The target is 6-pyruvoyltetrahydropterin synthase from Ochrophyta.

Target sequence: MKRFFQHQPSASTDVSRIRLFHTNFATFCLQLVLFVAYISPYGGANGKSFGSLPYSLGIRDSFMIAHSFAGNPDFGPAQSLHGATYTCDCSFRCKKLHAKNNWVLDIGYASAVVKEELSKYNFKNLDEMFLGTMTTTEFMSQIICEGIAKRMRSEKNFRGSLEVKLFESHCAWASYTIDI

Starting minibinder sequence: GHHHSLSASYYYGNTYEEVIENLKYIKKQAKKYYKRFKKAKSKESRKENKRKYETFLAMYNSRYEVYLAYQ

Structure prediction before any mutation:
């Protein structure tokens, strides 16, 4: 029994370089931009914009899974059944605060929605839930993000964007972003 | 691996106490399903209990490594 509870990880690194060249093309492009701005009027404040969503509410929670990337040599030792603990950061962004309460979203509600979605996967074997799928951190971030978004669209409790960020470790994460 | 202070629990979304409680739960589940696997009468029951044992063991081994990194 005691020897079943031991495991050791490993790590690696890479480096790259970028070269930049100066050309007369940059000068030509600047003049073209100024010319287009002169003859093609557009409204800054009056124009339609997919601009920033300046307000944000963050919810952090966690869950534990087991999975394997069986039959795929690209995953090396991860081809065998192994466990992971994910930290999940959910960022809810909107353009305008609620008129009365000046919030993005009720924190208690947001926390409950996130916890309920993560509970679907907590202490589960993902191989059984997603047959034949490489359940990568990126894939899981999309699944969780879509699950929360589906619920919130149905309940009409939030309009804006949702980013779900899953941490494999304190150093590495993957994410998915969706409009609600 | 990385070494973390007690505050690393907030970075990972868990307090230190929650980490310990999760480890206890997972270990208890692994022991439970190992016993059921050994006692299973049918081929189907034996296979299912072994699968559940392996699942909780995998979670425990991965989380125990994180716990050791906190020491």
């Amino acid at each position: 029994m005691k020897r079943f509870f031991q495991h050791q990880p490993s790590a690696s690194t890479d480096v790259s370089r970028i070269r930049l060249f100066h050309t007369n093309f940059a000068t030509f492009c600047l003049q073209l931009v100024l010319f287009v701005a002169y003859i093609s009027p557009y409204g800054g404040a009056n124009g339609k914009s997919f601009g920033s969503l300046p307000y944000s509410l963050g919810i952090r929670d966690s869950f534990m899974i087991a999975h394997s990337f069986a039959g795929n040599p690209d995953f090396g030792p991860a081809q065998s059944l192994h466990g992971a603990t994910y930290t999940c950061d959910c960022s809810f962004r909107c353009k305008k605060l609620h008129a009365k309460n000046n919030w993005v979203l009720d924190i208690g509600y947001a926390s409950a929605v996130v916890k309920e979605e993560l509970s679907k996967y907590n202490f589960k074997n993902l191989d059984e839930m997603f047959l034949g799928t490489m359940t990568t951190t990126e894939f899981m971030s999309q699944i969780i993000c879509e699950g929360i978004a589906k619920r919130m669209r149905s309940e009409k409790n939030f309009r804006g964007s949702l980013e779900v960020k899953l941490f494999e470790s304190h150093c590495a994460w993957a994410s998915y972003t969706i409009d609600i | 691996g990385h070494h973390h202070s007690l505050s690393a629990s907030y970075y990972y979304g868990n307090t230190y106490e929650e980490v310990i409680e999760n480890l206890k739960y997972i270990k208890k589940q692994a022991k439970k399903y190992y016993k059921r696997f050994k006692k299973a009468k049918s081929k189907e029951s034996r296979k299912e209990n072994k699968r559940k044992y392996e699942t909780f063991l995998a979670m425990y081994n991965s989380r125990y490594e994180v716990y050791l990194a906190y020491q």

Every structure and change in binding described here is a computational prediction, not a measurement.

Q: With the His2Gly/Met59Ser/Glu65Gln mutant, is the binder predicted to become less sticky toward the target?

A: Yes, much less sticky. Binder Met59, on helix 3, normally nestles against target Met64, Ile65, Ala66, Phe123 and Lys124, while the other two positions make no lasting contact. The mutant cannot be placed reliably, plausibly because a small polar serine leaves that largely hydrophobic patch unfilled.

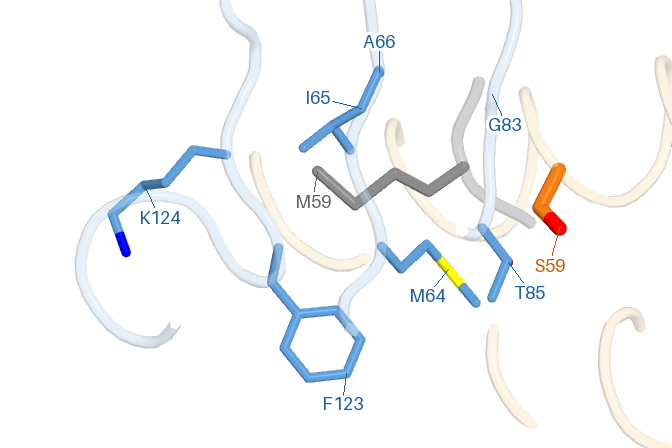
Met59Ser near target Met64, Ile65, Ala66 and Phe123, with the old side chain gray, the new one orange and target residues blue. Each close-up shows one of several predicted models, with close polar atoms joined by dashes; the text goes by what most predictions agree on, which may be fewer bonds.

Q: Does Gly13Pro/Thr55Ser/Ser62Ala make the modelled binder–target association less stable?

A: No, it becomes more stable. Binder Gly13 only grazes target Arg60, whereas proline lies along target Arg60, Asp61 and Ser62. Binder Ala62 adds target Ala84 to an existing contact with Gly83, and binder Ser55 keeps the hydrogen bond to target Asn125. The added packing may outweigh a shift that separates binder Met59 from target Met64. This mutant becomes the parent sequence, the base for further substitutions.

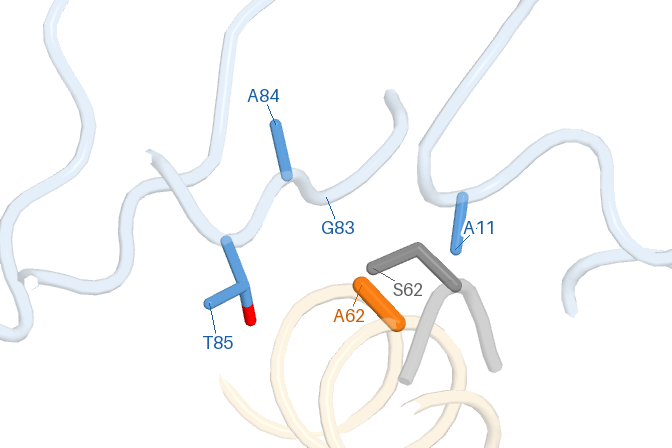
Binder Ser62Ala beside target Gly83, Ala84 and Thr85.

Q: If the Tyr25Ala/Glu65Phe/Val66Lys mutant were made, would it be expected to lose grip on the target?

A: Yes, its grip would loosen greatly, so the parent sequence stays. Binder Tyr25, on helix 2, rests against target Phe123, a contact alanine loses. Binder Phe65 finds no steady partner, and Lys66 still meets target Thr85, as valine does. Losing the aromatic pairing is one likely cost.

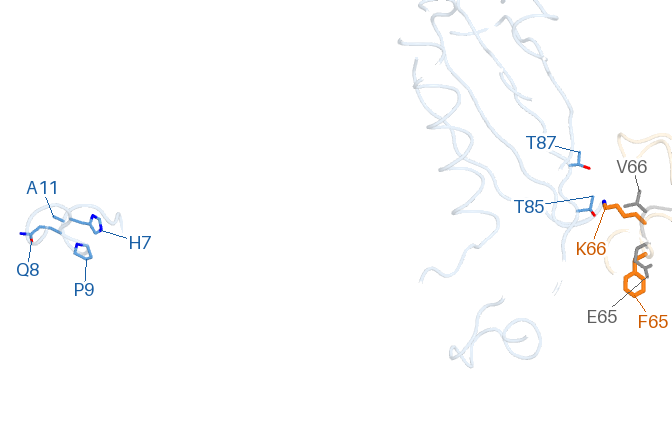
Val66Lys and Glu65Phe with target Pro9, Thr85 and Thr87.

Q: Does Glu54Trp/Met59Trp/Arg63Met leave the binder less sticky in the prediction?

A: Yes, far less sticky, and it is set aside. Binder Trp59 keeps methionine's partners, adds target Met64 and hydrogen-bonds to the target's Ile65 backbone, while contacts at the other two positions hardly change. However, the binder shifts, its Asn22 leaving target Met64 and its Ser55 losing the bond to target Asn125. The bulky ring may fit only by displacing its surroundings.

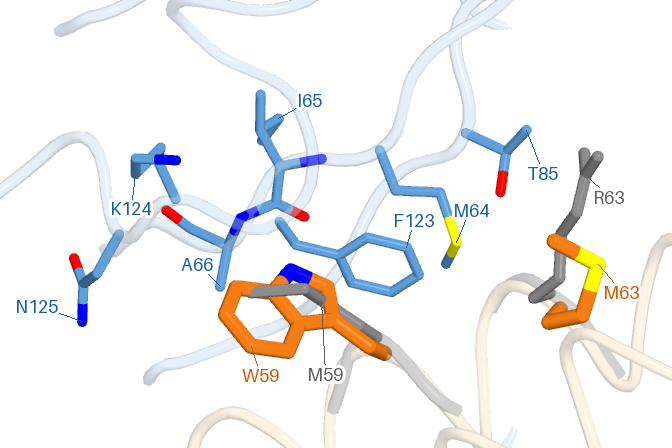
Met59Trp and Arg63Met with target Met64, Ile65, Phe123 and Asn125.

Q: Does Tyr25Lys/Tyr64Asn make the computed association less stable?

A: Yes, much less stable, and the parent sequence is kept. Binder Lys25 still reaches target Phe123, though a flexible, charged chain probably replaces an aromatic ring poorly. Binder Asn64 gives up tyrosine's contact with target His7, and binder Arg51 slips off target Glu128. Either substitution could be responsible.

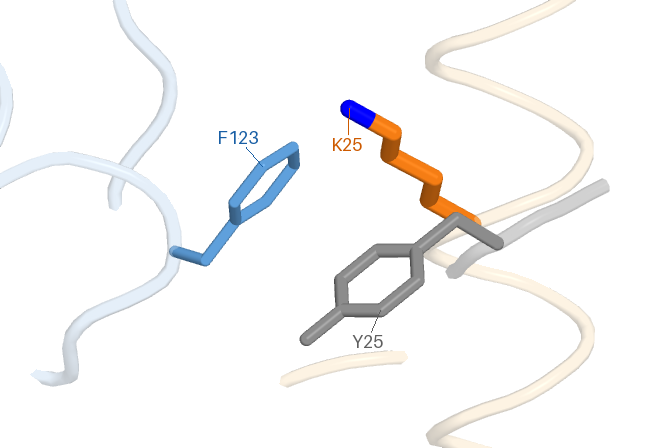
Tyr25Lys next to target Phe123.

Q: Would the Ile26Leu/Ala69Glu mutant be predicted to lose grip?

A: No, its grip would tighten, and it becomes the parent sequence. Binder Leu26 keeps isoleucine's contact with target Phe123. Binder Glu69 reaches target His170, which alanine does not, and hydrogen-bonds to it. In the adjusted pose, binder Tyr12 also meets that histidine and binder Met59 trades target Lys124 for Met64, although binder Arg51 draws away from target Glu128. The new bond may help, but neither substitution is tested alone.

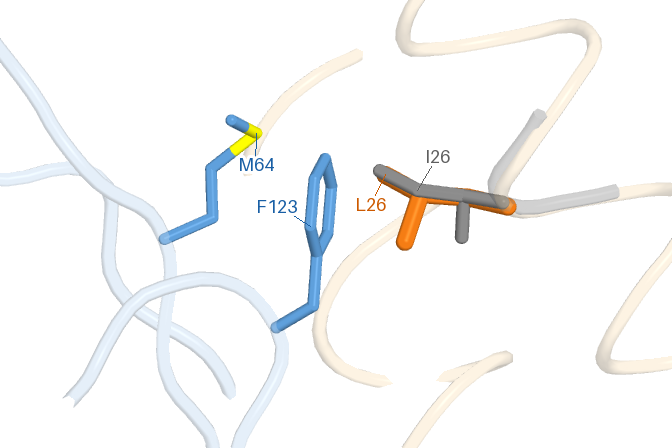
Ile26Leu beside target Met64 and Phe123.

Q: With Pro13Ala/Ala58Leu/Glu69Arg, does the modelled binder become less sticky?

A: Yes, less sticky, so nothing is carried forward. Binder Ala13 loses proline's contact with target Ser62. Binder Arg69 merely brushes target His170, without glutamate's hydrogen bond, and binder Tyr12 leaves that histidine too. Binder Leu58 adds target Leu81 alongside His82, apparently too little to compensate.

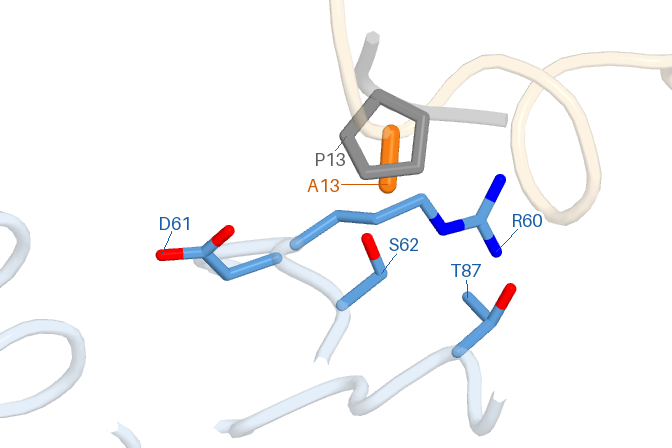
Pro13Ala along target Arg60, Asp61 and Ser62.

Q: Does Asn14Thr/Met59Ala destabilize the predicted association?

A: Yes, severely, and the parent sequence stands. In the parent, Asn14 hydrogen-bonds to target Ser62, and Met59 covers the patch around target Met64 and Phe123. The mutant has no dependable pose to inspect, but alanine is presumably too short to cover the same surface.

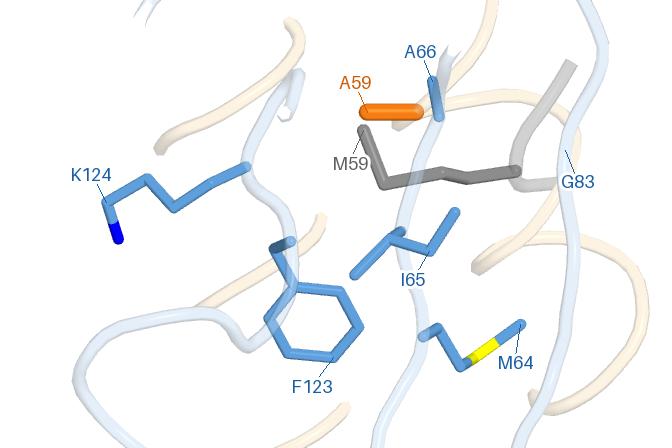
Met59Ala among target Met64, Ile65, Ala66 and Phe123.

Q: If Arg51Tyr/Ser55Thr were made, would its expected grip loosen?

A: No, it would stay about the same, and the parent sequence is retained. Binder Arg51 only skims target Glu128, whereas tyrosine lies against target Leu81, Asn125 and Glu128 and hydrogen-bonds to the asparagine. Binder Thr55 keeps serine's bond to target Asn125 and adds packing. These extra contacts bring no evident benefit.

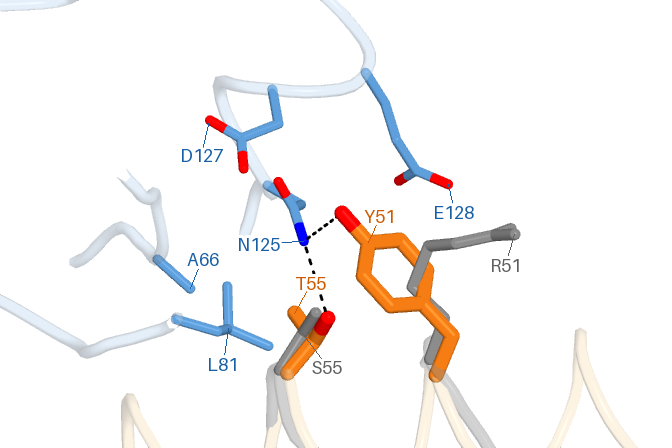
Arg51Tyr and Ser55Thr near target Leu81, Asn125 and Glu128.

Q: Is the Pro13Gly/Met59Phe mutant computed to be less sticky?

A: Yes, far less sticky, and it is dropped. Binder Gly13 surrenders proline's packing along the target strand. Binder Phe59 picks up target Lys124 but loses target Met64, which also parts from binder Asn22. Binder Tyr11 and Tyr12 gain hydrogen bonds involving backbone atoms, yet these seem unable to replace the lost packing.

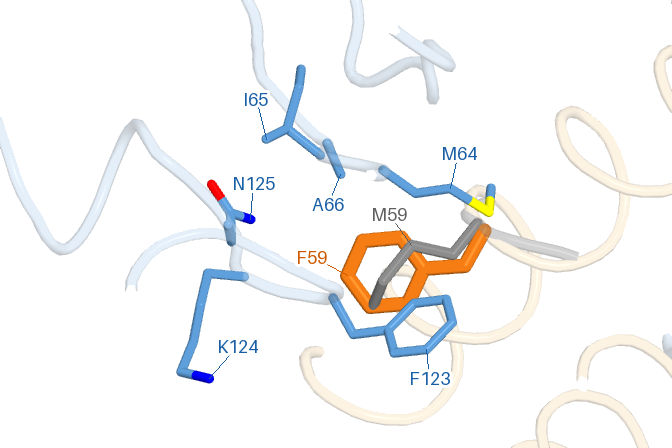
Met59Phe near target Met64, Phe123 and Lys124, with the old binder laid onto the new pose.

Q: Does Tyr25Ile/Leu26Trp/Met59Thr make the modelled association less stable?

A: Yes, much less stable, leaving the parent sequence unchanged. All three original binder residues touch target Phe123, and the mutant has no trustworthy placement. Removing one ring, adding a larger one next door and shortening methionine probably spoils the fit around that phenylalanine.

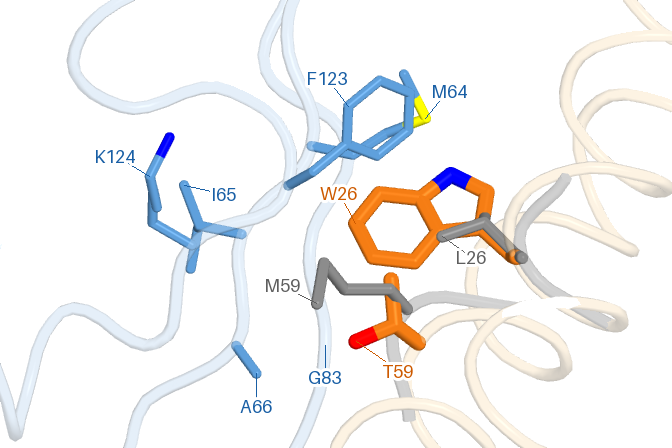
Met59Thr and Leu26Trp near target Met64 and Phe123, with the mutant laid onto the earlier design's pose.

Q: Would Ala58Thr/Ala62Ile be expected to lose grip on the target?

A: Yes, its grip would loosen sharply, so both alanines stay. Binder Thr58 still meets target His82, while binder Ile62 keeps target Gly83 but exchanges Ala84 for Met64. The binder moves, its Tyr12 leaving target His170 and its Val66 leaving target Thr85. Branched side chains may hold helix 3 too far from this strand.

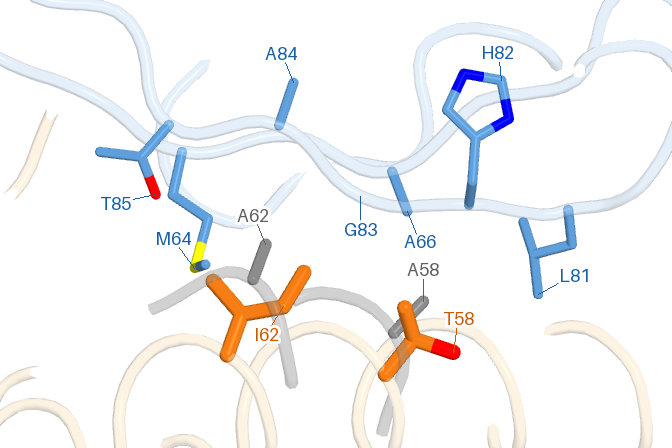
Ala62Ile and Ala58Thr facing target Met64, His82, Gly83 and Ala84.

Q: With Tyr11Lys/Glu69Trp, is the binder predicted to become less sticky?

A: Yes, less sticky, and neither substitution is kept. Binder Tyr11 leans on target His170, whereas lysine finds no lasting partner. Binder Trp69 touches the same histidine but lacks glutamate's hydrogen bond. Both changes may weaken the hold there, and binder Pro13 and Val66 also lose target Ser62 and Thr85, respectively.

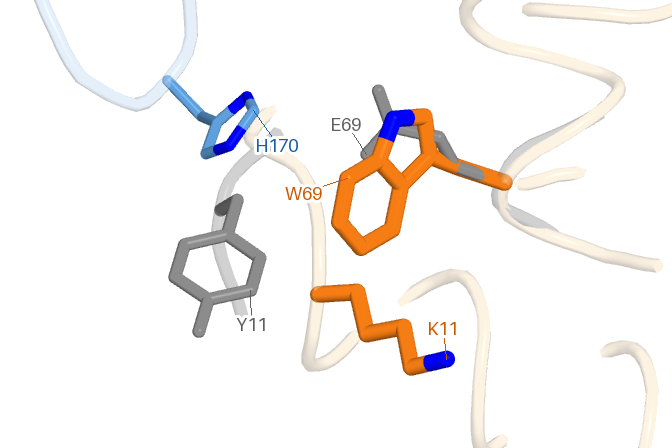
Tyr11Lys and Glu69Trp around target His170, with the old binder laid onto the new pose.

Q: Does Tyr10Ser/Arg63Glu make the computed association less stable?

A: No, it becomes more stable, and this mutant is now the parent sequence. Binder Tyr10 hardly reaches target Arg60, but Ser10 forms a backbone hydrogen bond with it. Binder Glu63 preserves arginine's packing against target Met64 and adds a hydrogen bond to target Thr85, whose hydroxyl is a natural partner for a carboxylate. Binder Tyr11 also gains target Ser169, and binder Arg51 returns to target Glu128. Either substitution, or both, may supply the gain.

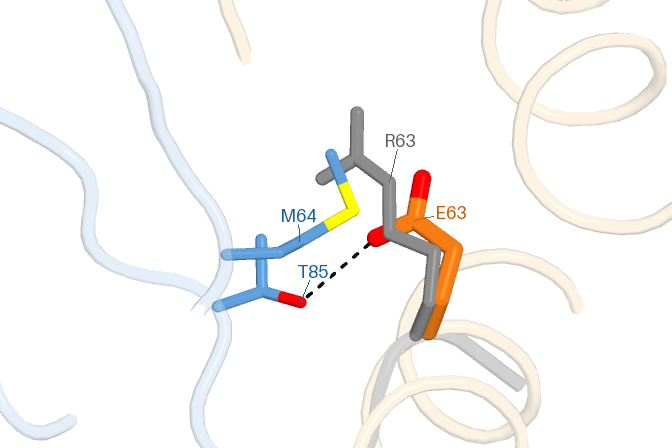
Arg63Glu beside target Met64 and Thr85, with the old binder laid onto the new pose.

Q: If Met59Ile/Glu63Arg were made, would its predicted grip loosen?

A: Yes, it would loosen, and the parent sequence holds. Binder Ile59 touches the same target residues as methionine, but binder Arg63 forfeits the bond to target Thr85. As the pose changes, binder Tyr11 loses target Ser169 and binder Asn14 its bond to target Ser62. The cost could come from the missing glutamate or from isoleucine's branched shape.

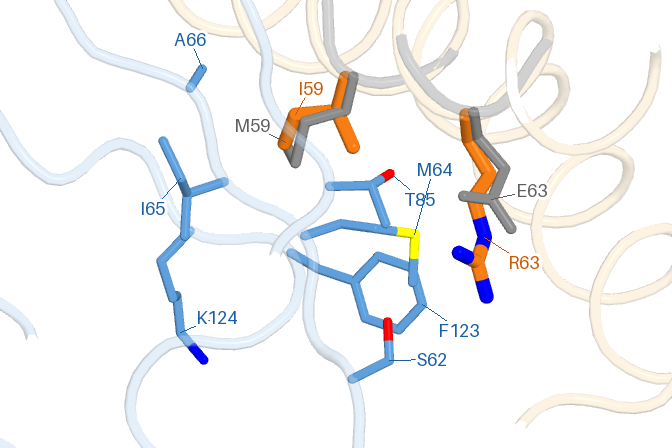
Met59Ile and Glu63Arg with target Ser62, Met64, Thr85 and Phe123.

Q: Does Pro13Thr/Arg51Asn/Ala58Leu leave the modelled binder less sticky?

A: Yes, much less sticky, so it is discarded. Binder Thr13 misses target Ser62, binder Asn51 swaps packing against target Glu128 for a bond to target Asn125, and binder Leu58 again adds target Leu81. Farther away, binder Glu69 loses target His170 and binder Tyr11 its packing against target Thr87, suggesting that the disturbance spreads across the interface.

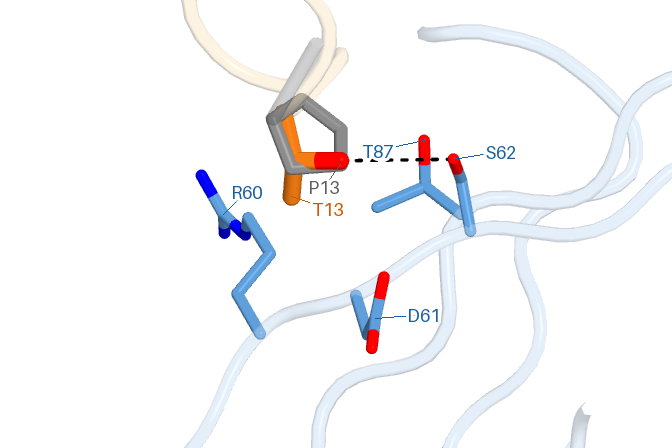
Pro13Thr beside target Arg60, Asp61, Ser62 and Thr87.

Q: Does Tyr12Thr/Arg51Lys/Tyr60Thr make the predicted association less stable?

A: Yes, less stable, and the parent sequence remains. Binder Lys51 gains a salt bridge to target Glu128, but binder Thr12 loses a faint touch on target His170, and binder Tyr11 no longer nestles against target Thr87. Binder position 60 makes no steady contact either way, so the contacts explain this result only partly.

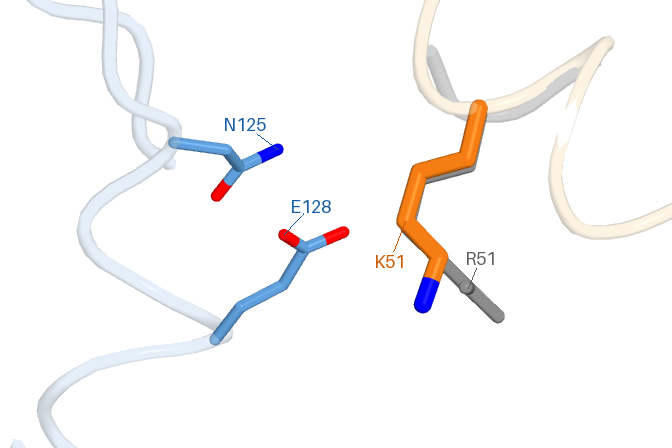
Arg51Lys near target Asn125 and Glu128.

The best design carries Tyr10Ser/Gly13Pro/Ile26Leu/Thr55Ser/Ser62Ala/Arg63Glu/Ala69Glu. It is predicted to bind far better than the start, with a confidently modelled interface.

Final sequence: GHHHSLSASSYYPNTYEEVIENLKYLKKQAKKYYKRFKKAKSKESRKENKRKYESFLAMYNAEYEVYLEYQ

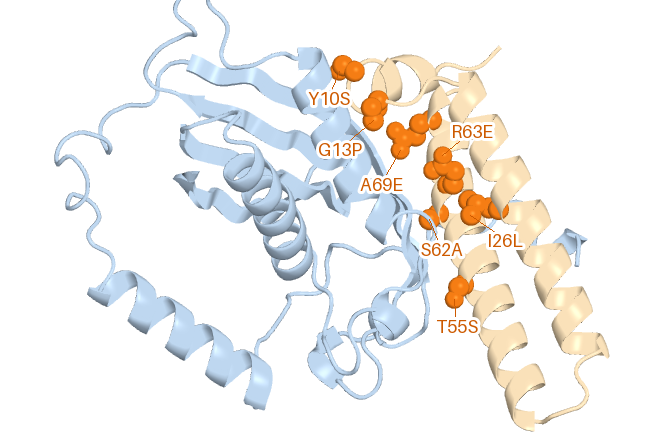
The whole final complex, with the target pale blue, the binder pale orange and side chains that differ from the start as orange spheres.

Because substitutions always come in groups here, the preference at each position is an inference. The predictions favor a hydrophobic center, with flexible binder Met59 against target Met64, Ile65, Ala66 and Phe123, and with binder Tyr25 and Leu26 flanking that phenylalanine. Along helix 3, they favor small alanines at binder positions 58 and 62, facing target His82 to Ala84, and valine at 66 against target Thr85. Hydrogen bonds surround this center, from binder Ser55, Glu63 and Glu69 to target Asn125, Thr85 and His170, respectively.

In the binder's loop, the predictions favor an aromatic Tyr11 against target Thr87, Phe167, Ser169 and His170, and a rigid Pro13 along target Arg60 to Ser62, with binder Ser10 and Asn14 hydrogen-bonding to that stretch. They disfavor shrinking binder Met59 or making it aromatic, removing the rings of binder Tyr11 or Tyr25, enlarging the two alanines, and replacing the proline or either of those glutamates. Extra contacts from binder position 51 bring no clear predicted gain.